A leucine on a strand near the end of the target chain offers a binder both its backbone and its side chain, next to a largely hydrophobic helix face. The target is the bacterial UPF0102 protein CSA17_06385, and the binder is a 64-residue minibinder. Every structure and binding verdict here is computed, and none is measured.

Target: MIISSGLPVLCLESMTSSRKGAAGMPTAQEQGRLGEGLARLYLQTQGFRILDTGFRRPGGELDLVASRAEVIAFVEVKTRGARNRTPPEAWVTPLKLSRMRQAARFWIHEHPPRGPVWYRFDVVVIQLNGRDGGLSLRHLPDVR

Starting binder: MPEIRPIPVTVEDEDGVPIMLLEVDPNGDILRVLMEQDRPDGTRVRFIYVDGKLTREELPPDEQ

In silico complex, binder last:
Amino acid sequence: MIISSGLPVLCLESMTSSRKGAAGMPTAQEQGRLGEGLARLYLQTQGFRILDTGFRRPGGELDLVASRAEVIAFVEVKTRGARNRTPPEAWVTPLKLSRMRQAARFWIHEHPPRGPVWYRFDVVVIQLNGRDGGLSLRHLPDVR
Amino acid sequence: MPEIRPIPVTVEDEDGVPIMLLEVDPNGDILRVLMEQDRPDGTRVRFIYVDGKLTREELPPDEQ
């Protein structure tokens, strides 16, 4: 995707400084809300339909459930602060994946497929960019 | 009554290429999105999110 060079670019400071918290940073709730909304819209531009949001059951939760063609993706949305540069793949622990699988079992039981489907787990990482302001987004399909 | 000004935000991919423009309110809610994709065959697609609705629009070639 290419956006015209004439469009304005905002720095991260403009976004964060307009809402001074106790530490001068957006709250985890505010970051999470933006991250989940952006992930949802991005996936829709990629042809996914959002089937569920914020699905919680004992032992696990799923941020988004999305489908495209015969794929159903269970999506974890991670929003990371400006100083966090660790690769997002390294942050999906076996324990976290186990929790996602548990919630997915409940979701599948409650929404039995009507035809052939392919279930997978995805991560969408939204990285706050420091002094340049703005965000970066990476979609990691089929994490294991 | 004066409105809270939306905050424009550029979203980039991992290579630093812009992929979306957003307008966000101070609470972090997304108000508007603009995304354009150029396809190899010369066609373009525009996605517009406004008033809670995402629309897709195919654009004519650039010689209008």

That leucine is target L135. The binder's first strand pairs with it and with target L137, while other binder side chains meet the target helix from R33 to T45. Each mutant is compared with the parent sequence, the best design up to that point, and all swaps are in the binder.

## Mutant 1: T10Q/E12I

Both original residues form backbone hydrogen bonds, T10 with target L135 and E12 with target L135 and L137. When T10Q/E12I is introduced, predicted binding is essentially unchanged, and the parent stays. The bonds persist and I12 adds contact with target S136. Strand pairing uses main-chain atoms, which probably explains the tolerance.

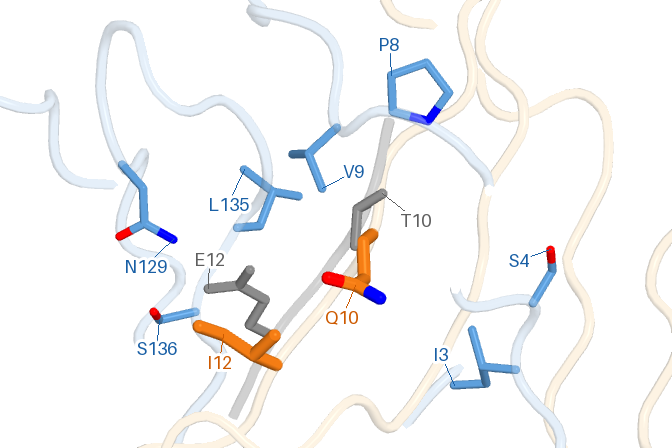
T10Q and E12I near target L135 and S136, with old side chains gray, new ones orange and target residues blue. These views use one predicted model apiece and draw its polar contacts as dashes; the text counts only contacts that most of the models share.

## Mutant 2: V11A/E12D

V11 rests against target L38 and L135, and E12 pairs with the target strand. With V11A/E12D, the modelled complex seems far more loosely bound. No reliable arrangement emerges. Alanine removes hydrophobic bulk and aspartate is a poor strand former, so either could be responsible.

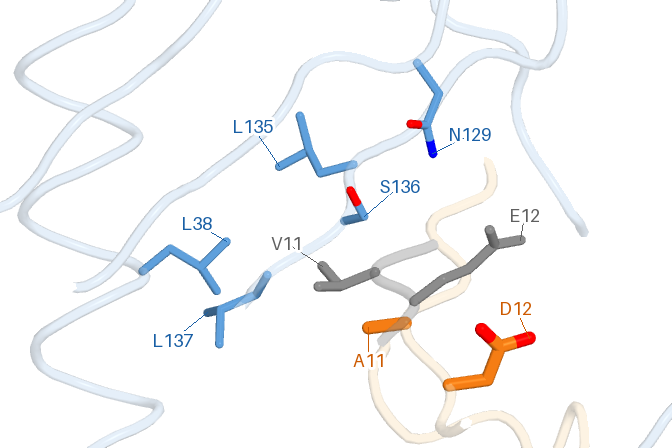
V11A and E12D with target L38, L135 and L137.

## Mutant 3: I30L/F47W

I30 nestles among target L34, G37, L38 and L41, while F47 covers target T45. This pair is expected to weaken the complex, and the binder's placement becomes uncertain. Both swaps stay hydrophobic, so the trouble may be shape: leucine branches differently, and tryptophan needs more room.

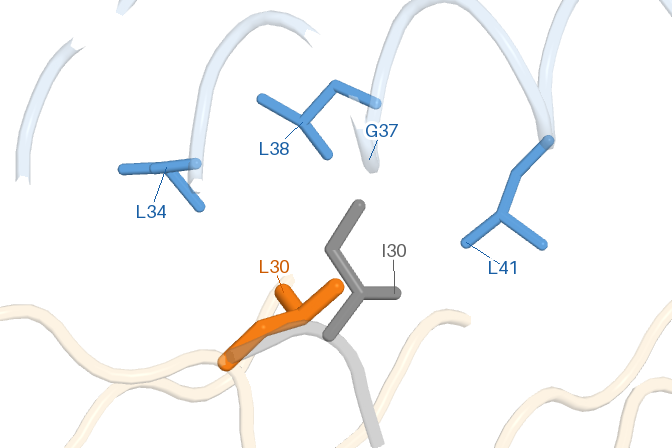
I30L with target L34, G37, L38 and L41.

## Mutant 4: G28P/F47L

G28 grazes target L34, and F47 lies on target T45. Think of G28P/F47L as a large downgrade to predicted binding. The model cannot place the binder with confidence. Proline may forbid a loop shape that glycine allows, or leucine may fail to fill the ring's space.

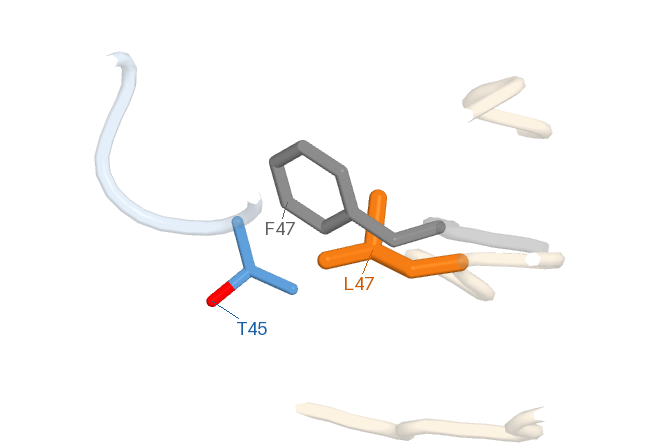
F47L beside target T45.

## Mutant 5: E12R/E23D

E12 bonds to the backbone of target L135 and L137, while E23 has no consistent target contact. When E12R/E23D is introduced, predicted binding improves, and this becomes the parent sequence. R12 keeps both bonds, the binder shifts, and its V24 now meets target L34. That added hydrophobic contact may help, but neither swap can be credited alone.

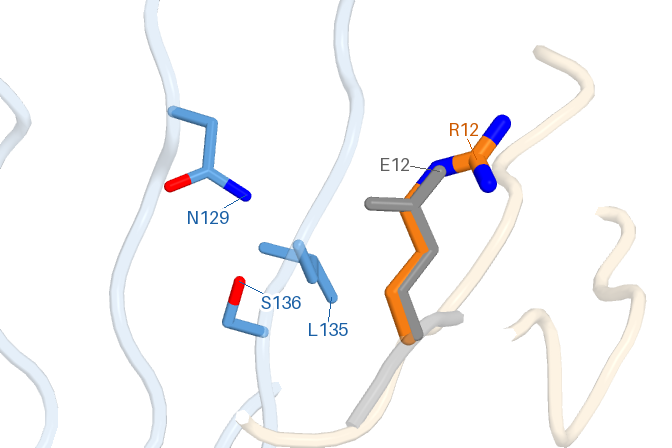
E12R with target N129, L135 and S136.

## Mutant 6: M35F/F47H

M35 and F47 both lean on target T45. With M35F/F47H, the predicted complex seems much looser. Both new rings still reach T45, so the contacts do not explain the loss. A rigid phenylalanine or a more polar histidine may simply fit this spot less well.

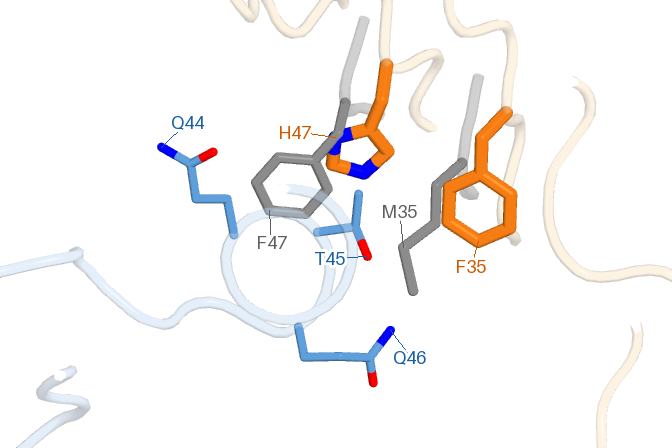
M35F and F47H with target Q44, T45 and Q46.

## Mutant 7: D29P/F47Y

D29 forms a salt bridge with target R33, and F47 contacts target T45. These swaps are expected to weaken the complex sharply. No dependable binding mode is found. Proline removes the charge and constrains the loop, while tyrosine adds a hydroxyl that may be awkward to accommodate.

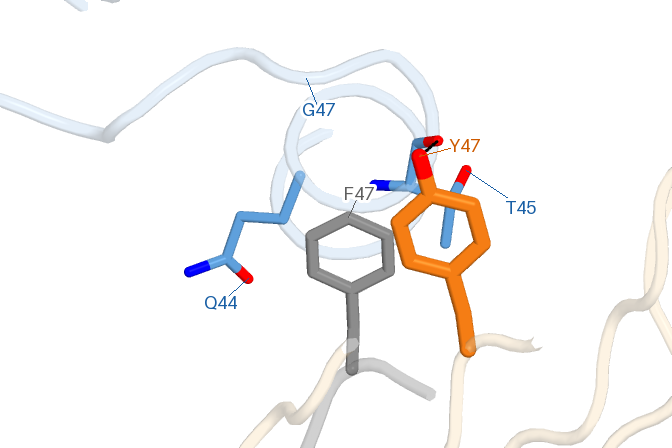
F47Y with target Q44, T45 and G47.

## Mutant 8: M20L/N27D/M35L

M20 touches target L38 and Y42, N27 skims target E30 and R33, and M35 meets target T45. Think of this trio as a major downgrade to computed binding. The docking is unresolved. Leucine lacks methionine's flexible reach, and the new aspartate could be repelled by target E30.

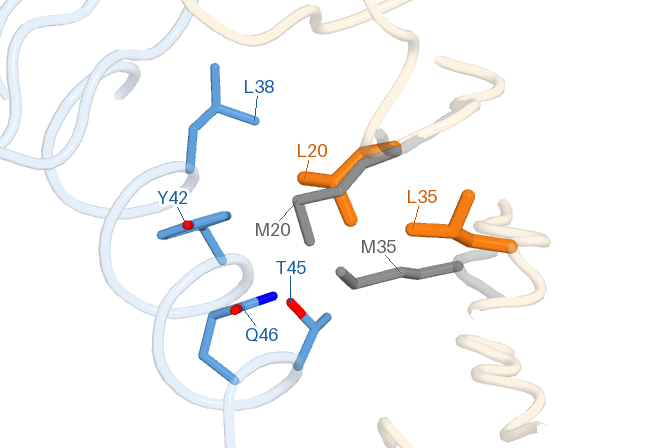
M20L and M35L with target L38, Y42, T45 and Q46.

## Mutant 9: V9N/Y49A

V9 sits against target L135 and Y49 against target L41. When V9N/Y49A is introduced, predicted binding falls steeply, and the binder has no trustworthy position. Each swap plausibly deprives a target leucine of a nonpolar partner, one by adding polarity and the other by deleting a ring.

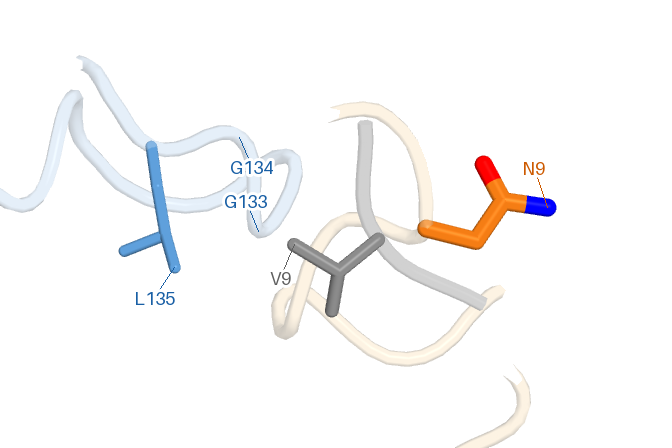
V9N with target G133, G134 and L135.

## Mutant 10: V11I/D29E/M35L

V11 contacts target L38 and L135, D29 pairs with target R33, and M35 touches target T45. With V11I/D29E/M35L, the modelled complex seems far more loosely bound. Its geometry is uncertain. All three swaps are conservative, which suggests that at least one position depends on exact length or shape.

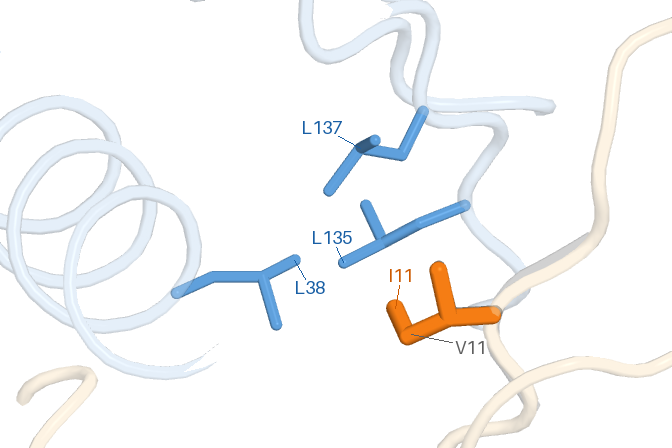
V11I with target L38, L135 and L137.

## Mutant 11: V9L/D15N/I19F

V9 lies against target L135, D15 has no lasting target contact, and I19 only brushes target Y42 and L137. This set is expected to strengthen the complex, and it is carried forward as the parent sequence.

L9 keeps its contact with target L135, and F19 settles against target Y42 and L137, while N15 stays out of contact. Binder L34 gains target I3 as binder V24 loses target L34. A larger ring bridging the target's helix and strand is an attractive explanation, though I19F is never tested alone.

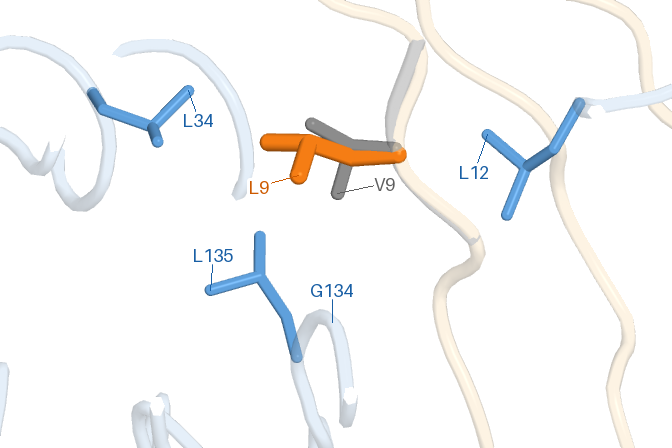
V9L with target L12, L34, G134 and L135.

## Mutant 12: Q37E/L54Q

Q37 lightly touches target T45 and Q46, and L54 rests on target Q44. Think of Q37E/L54Q as a severe downgrade to predicted binding. E37 gains a hydrogen bond to target Q46, but Q54 only skims target L41 and Q44. The binder shifts, and its L34 leaves target I3. The new bond apparently cannot offset the lost packing.

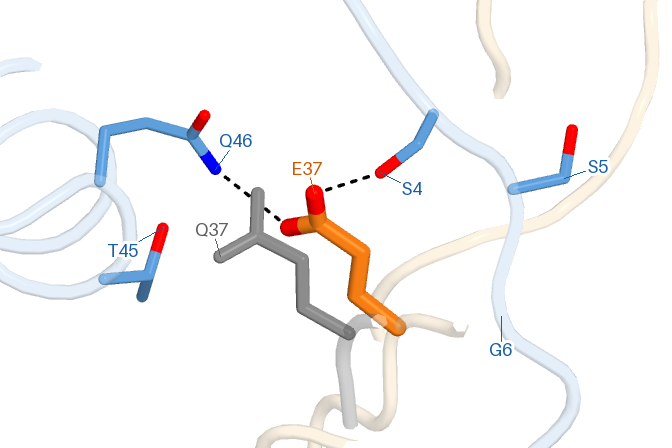
Q37E with target T45 and Q46.

## Mutant 13: V11I/G28R

V11 contacts target L38 and L135, while G28 lies at the fringe of target E30, R33 and L34. When V11I/G28R is introduced, predicted binding is greatly weakened, with no credible placement. This second loss involving V11I hints at a tight space, although arginine could also strain the loop or repel target R33.

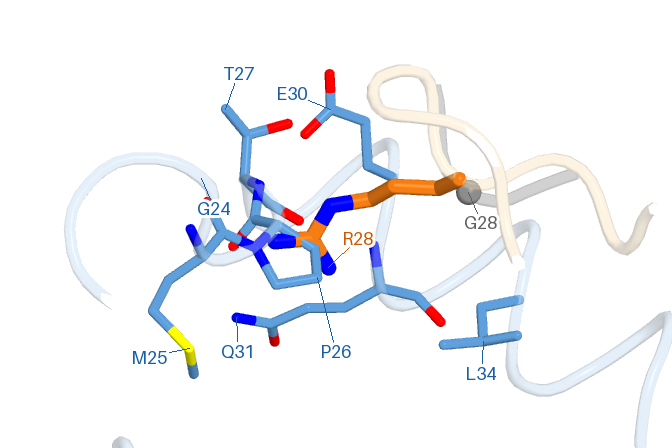
G28R with target E30, Q31 and L34.

## Mutant 14: R5L/L54I

R5 grazes target S17, and L54 contacts target Q44. With R5L/L54I, the predicted complex seems more loosely bound. L5 has no regular partner, while I54 reaches both target L41 and Q44. The binder moves and again loses the contact between its L34 and target I3, which may outweigh the local gain.

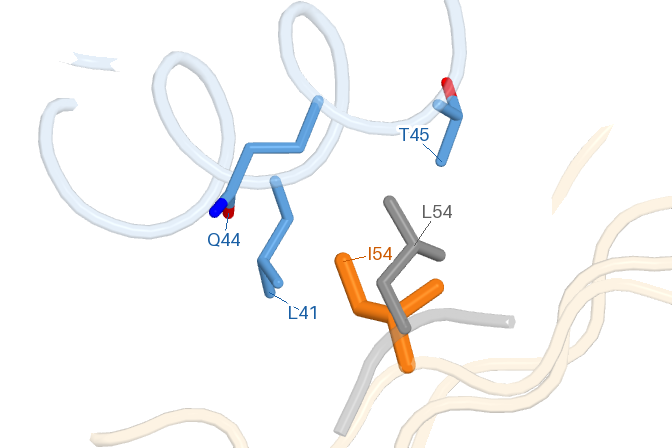
L54I with target L41, Q44 and T45.

## Mutant 15: I30K/Q37H

I30 fills the patch formed by target L34, G37, L38 and L41, and Q37 brushes target T45 and Q46. The pair is expected to weaken the complex drastically. The model settles on no clear arrangement. Placing lysine's charge among three leucines is the likeliest cause, though histidine may contribute.

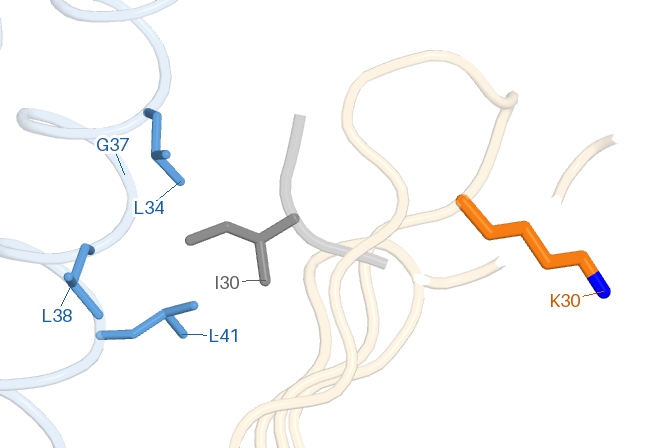
I30K with target L34, G37, L38 and L41.

## Mutant 16: R5G/R12D/R46P

R5 and R46 make glancing contact with target S17 and I3 respectively, and R12 pairs with the target strand. Think of these swaps as a large downgrade to modelled binding. The binder cannot be placed reliably. Aspartate and proline both land in strands, where they may undermine the sheet, and three positive charges vanish at once.

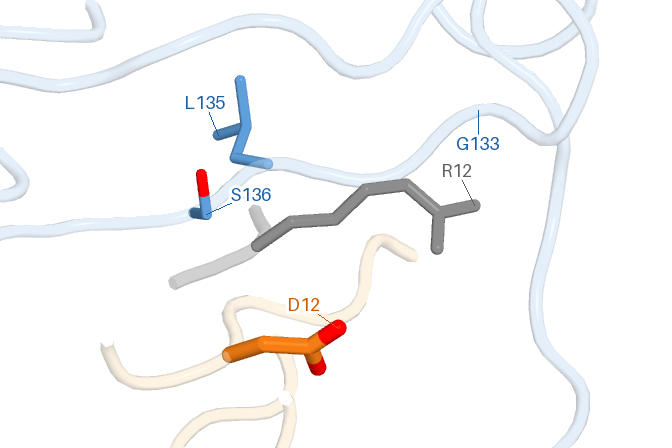
R12D with target G133, L135 and S136.

## Mutant 17: L21H/D25L

L21 touches target L7, and D25 has no consistent target partner. When L21H/D25L is introduced, predicted binding improves, making this the parent sequence. The binder shifts, yet neither new residue holds a regular target contact. The contacts leave this gain unexplained.

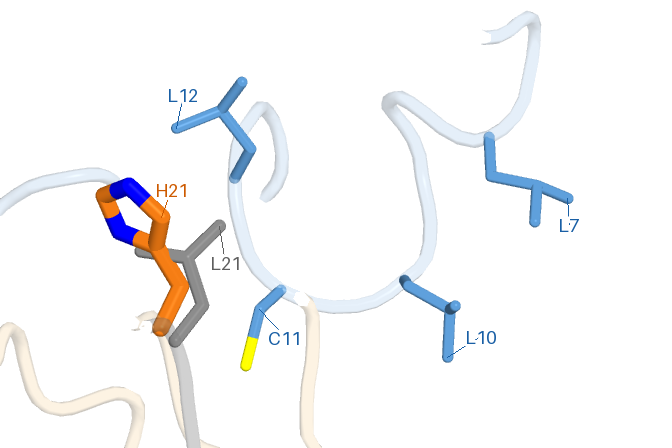
L21H with target L7, L10, C11 and L12.

## Mutant 18: T10I/P26A/M35F

T10 bonds to the backbone of target L135, P26 skims target E30, and M35 meets target T45. With T10I/P26A/M35F, the computed complex seems looser. All three contacts survive, although the binder moves. The cause is unclear, but M35F also appears in the weakened mutant 6.

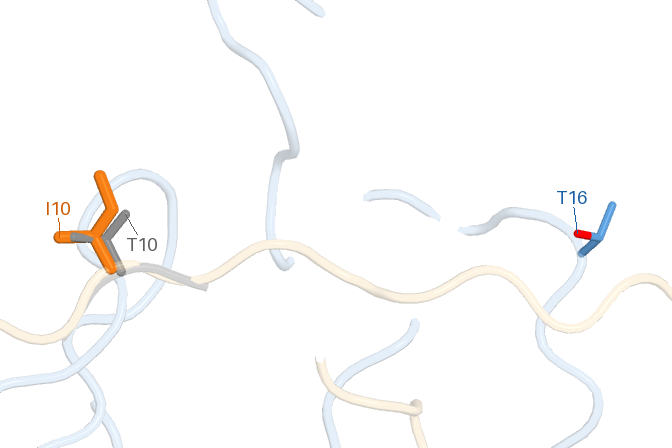
T10I beside target T16.

## Mutant 19: T10I/V50A

T10 pairs with target L135, and V50 makes no sustained target contact. These swaps are expected to leave the complex about as strong, so the parent stays. I10 keeps the backbone bond and adds target V9, A50 remains out of contact, and binder H21 reaches target L7. The tolerance of T10I here points toward P26A or M35F as the problem in mutant 18.

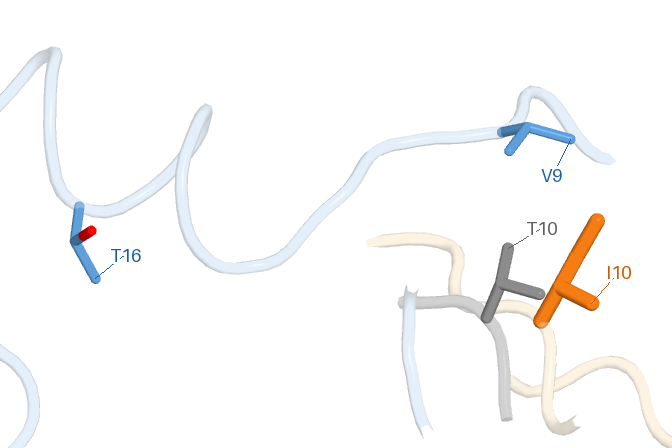
T10I with target V9 and T16.

## What the predictions favor

The best design is mutant 17, which accumulates E12R/E23D, V9L/D15N/I19F and L21H/D25L. It is predicted to bind far better than the starting binder, with a confidently modelled interface.

Final binder: MPEIRPIPLTVRDENGVPFMHLDVLPNGDILRVLMEQDRPDGTRVRFIYVDGKLTREELPPDEQ

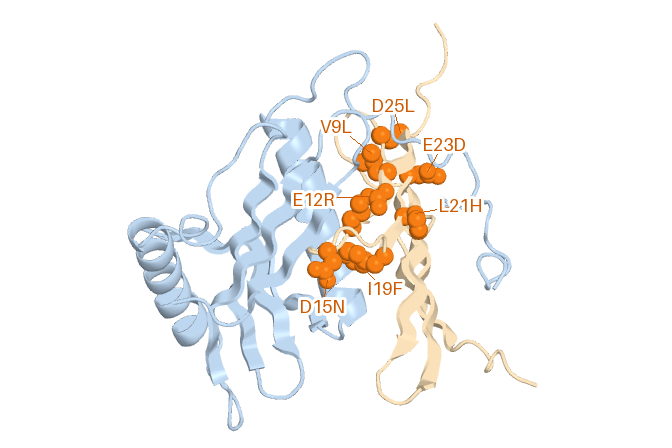
The final complex, with the target pale blue, the binder pale orange and side chains that differ from the start as orange spheres.

The predictions favor a binder strand paired with target L135 and L137 through positions 10 and 12. Position 10 accepts threonine, glutamine or isoleucine, and position 12 accepts glutamate, isoleucine or arginine, but both mutants with aspartate at 12 fare badly. Nearby, binder E14 forms a salt bridge with target R138.

Around that strand, the models favor closely fitted nonpolar side chains. Binder L9 and V11 cover target L135, V11 and L22 meet target L38, and F19 and M20 meet target Y42, with F19 also reaching target L137. Along the helix, binder I30 fills the leucine patch around target G37, Y49 covers target L41, L54 meets target Q44, and M35 and F47 share target T45.

Avoid polar or charged replacements at binder positions 9, 30 and 54, and be wary of new prolines or of replacing G28. Even similar side chains are risky at V11, I30, M35 and F47, since every mutant altering one of them is predicted to bind less well. These swaps always come with others, so each caution about a single position remains an inference.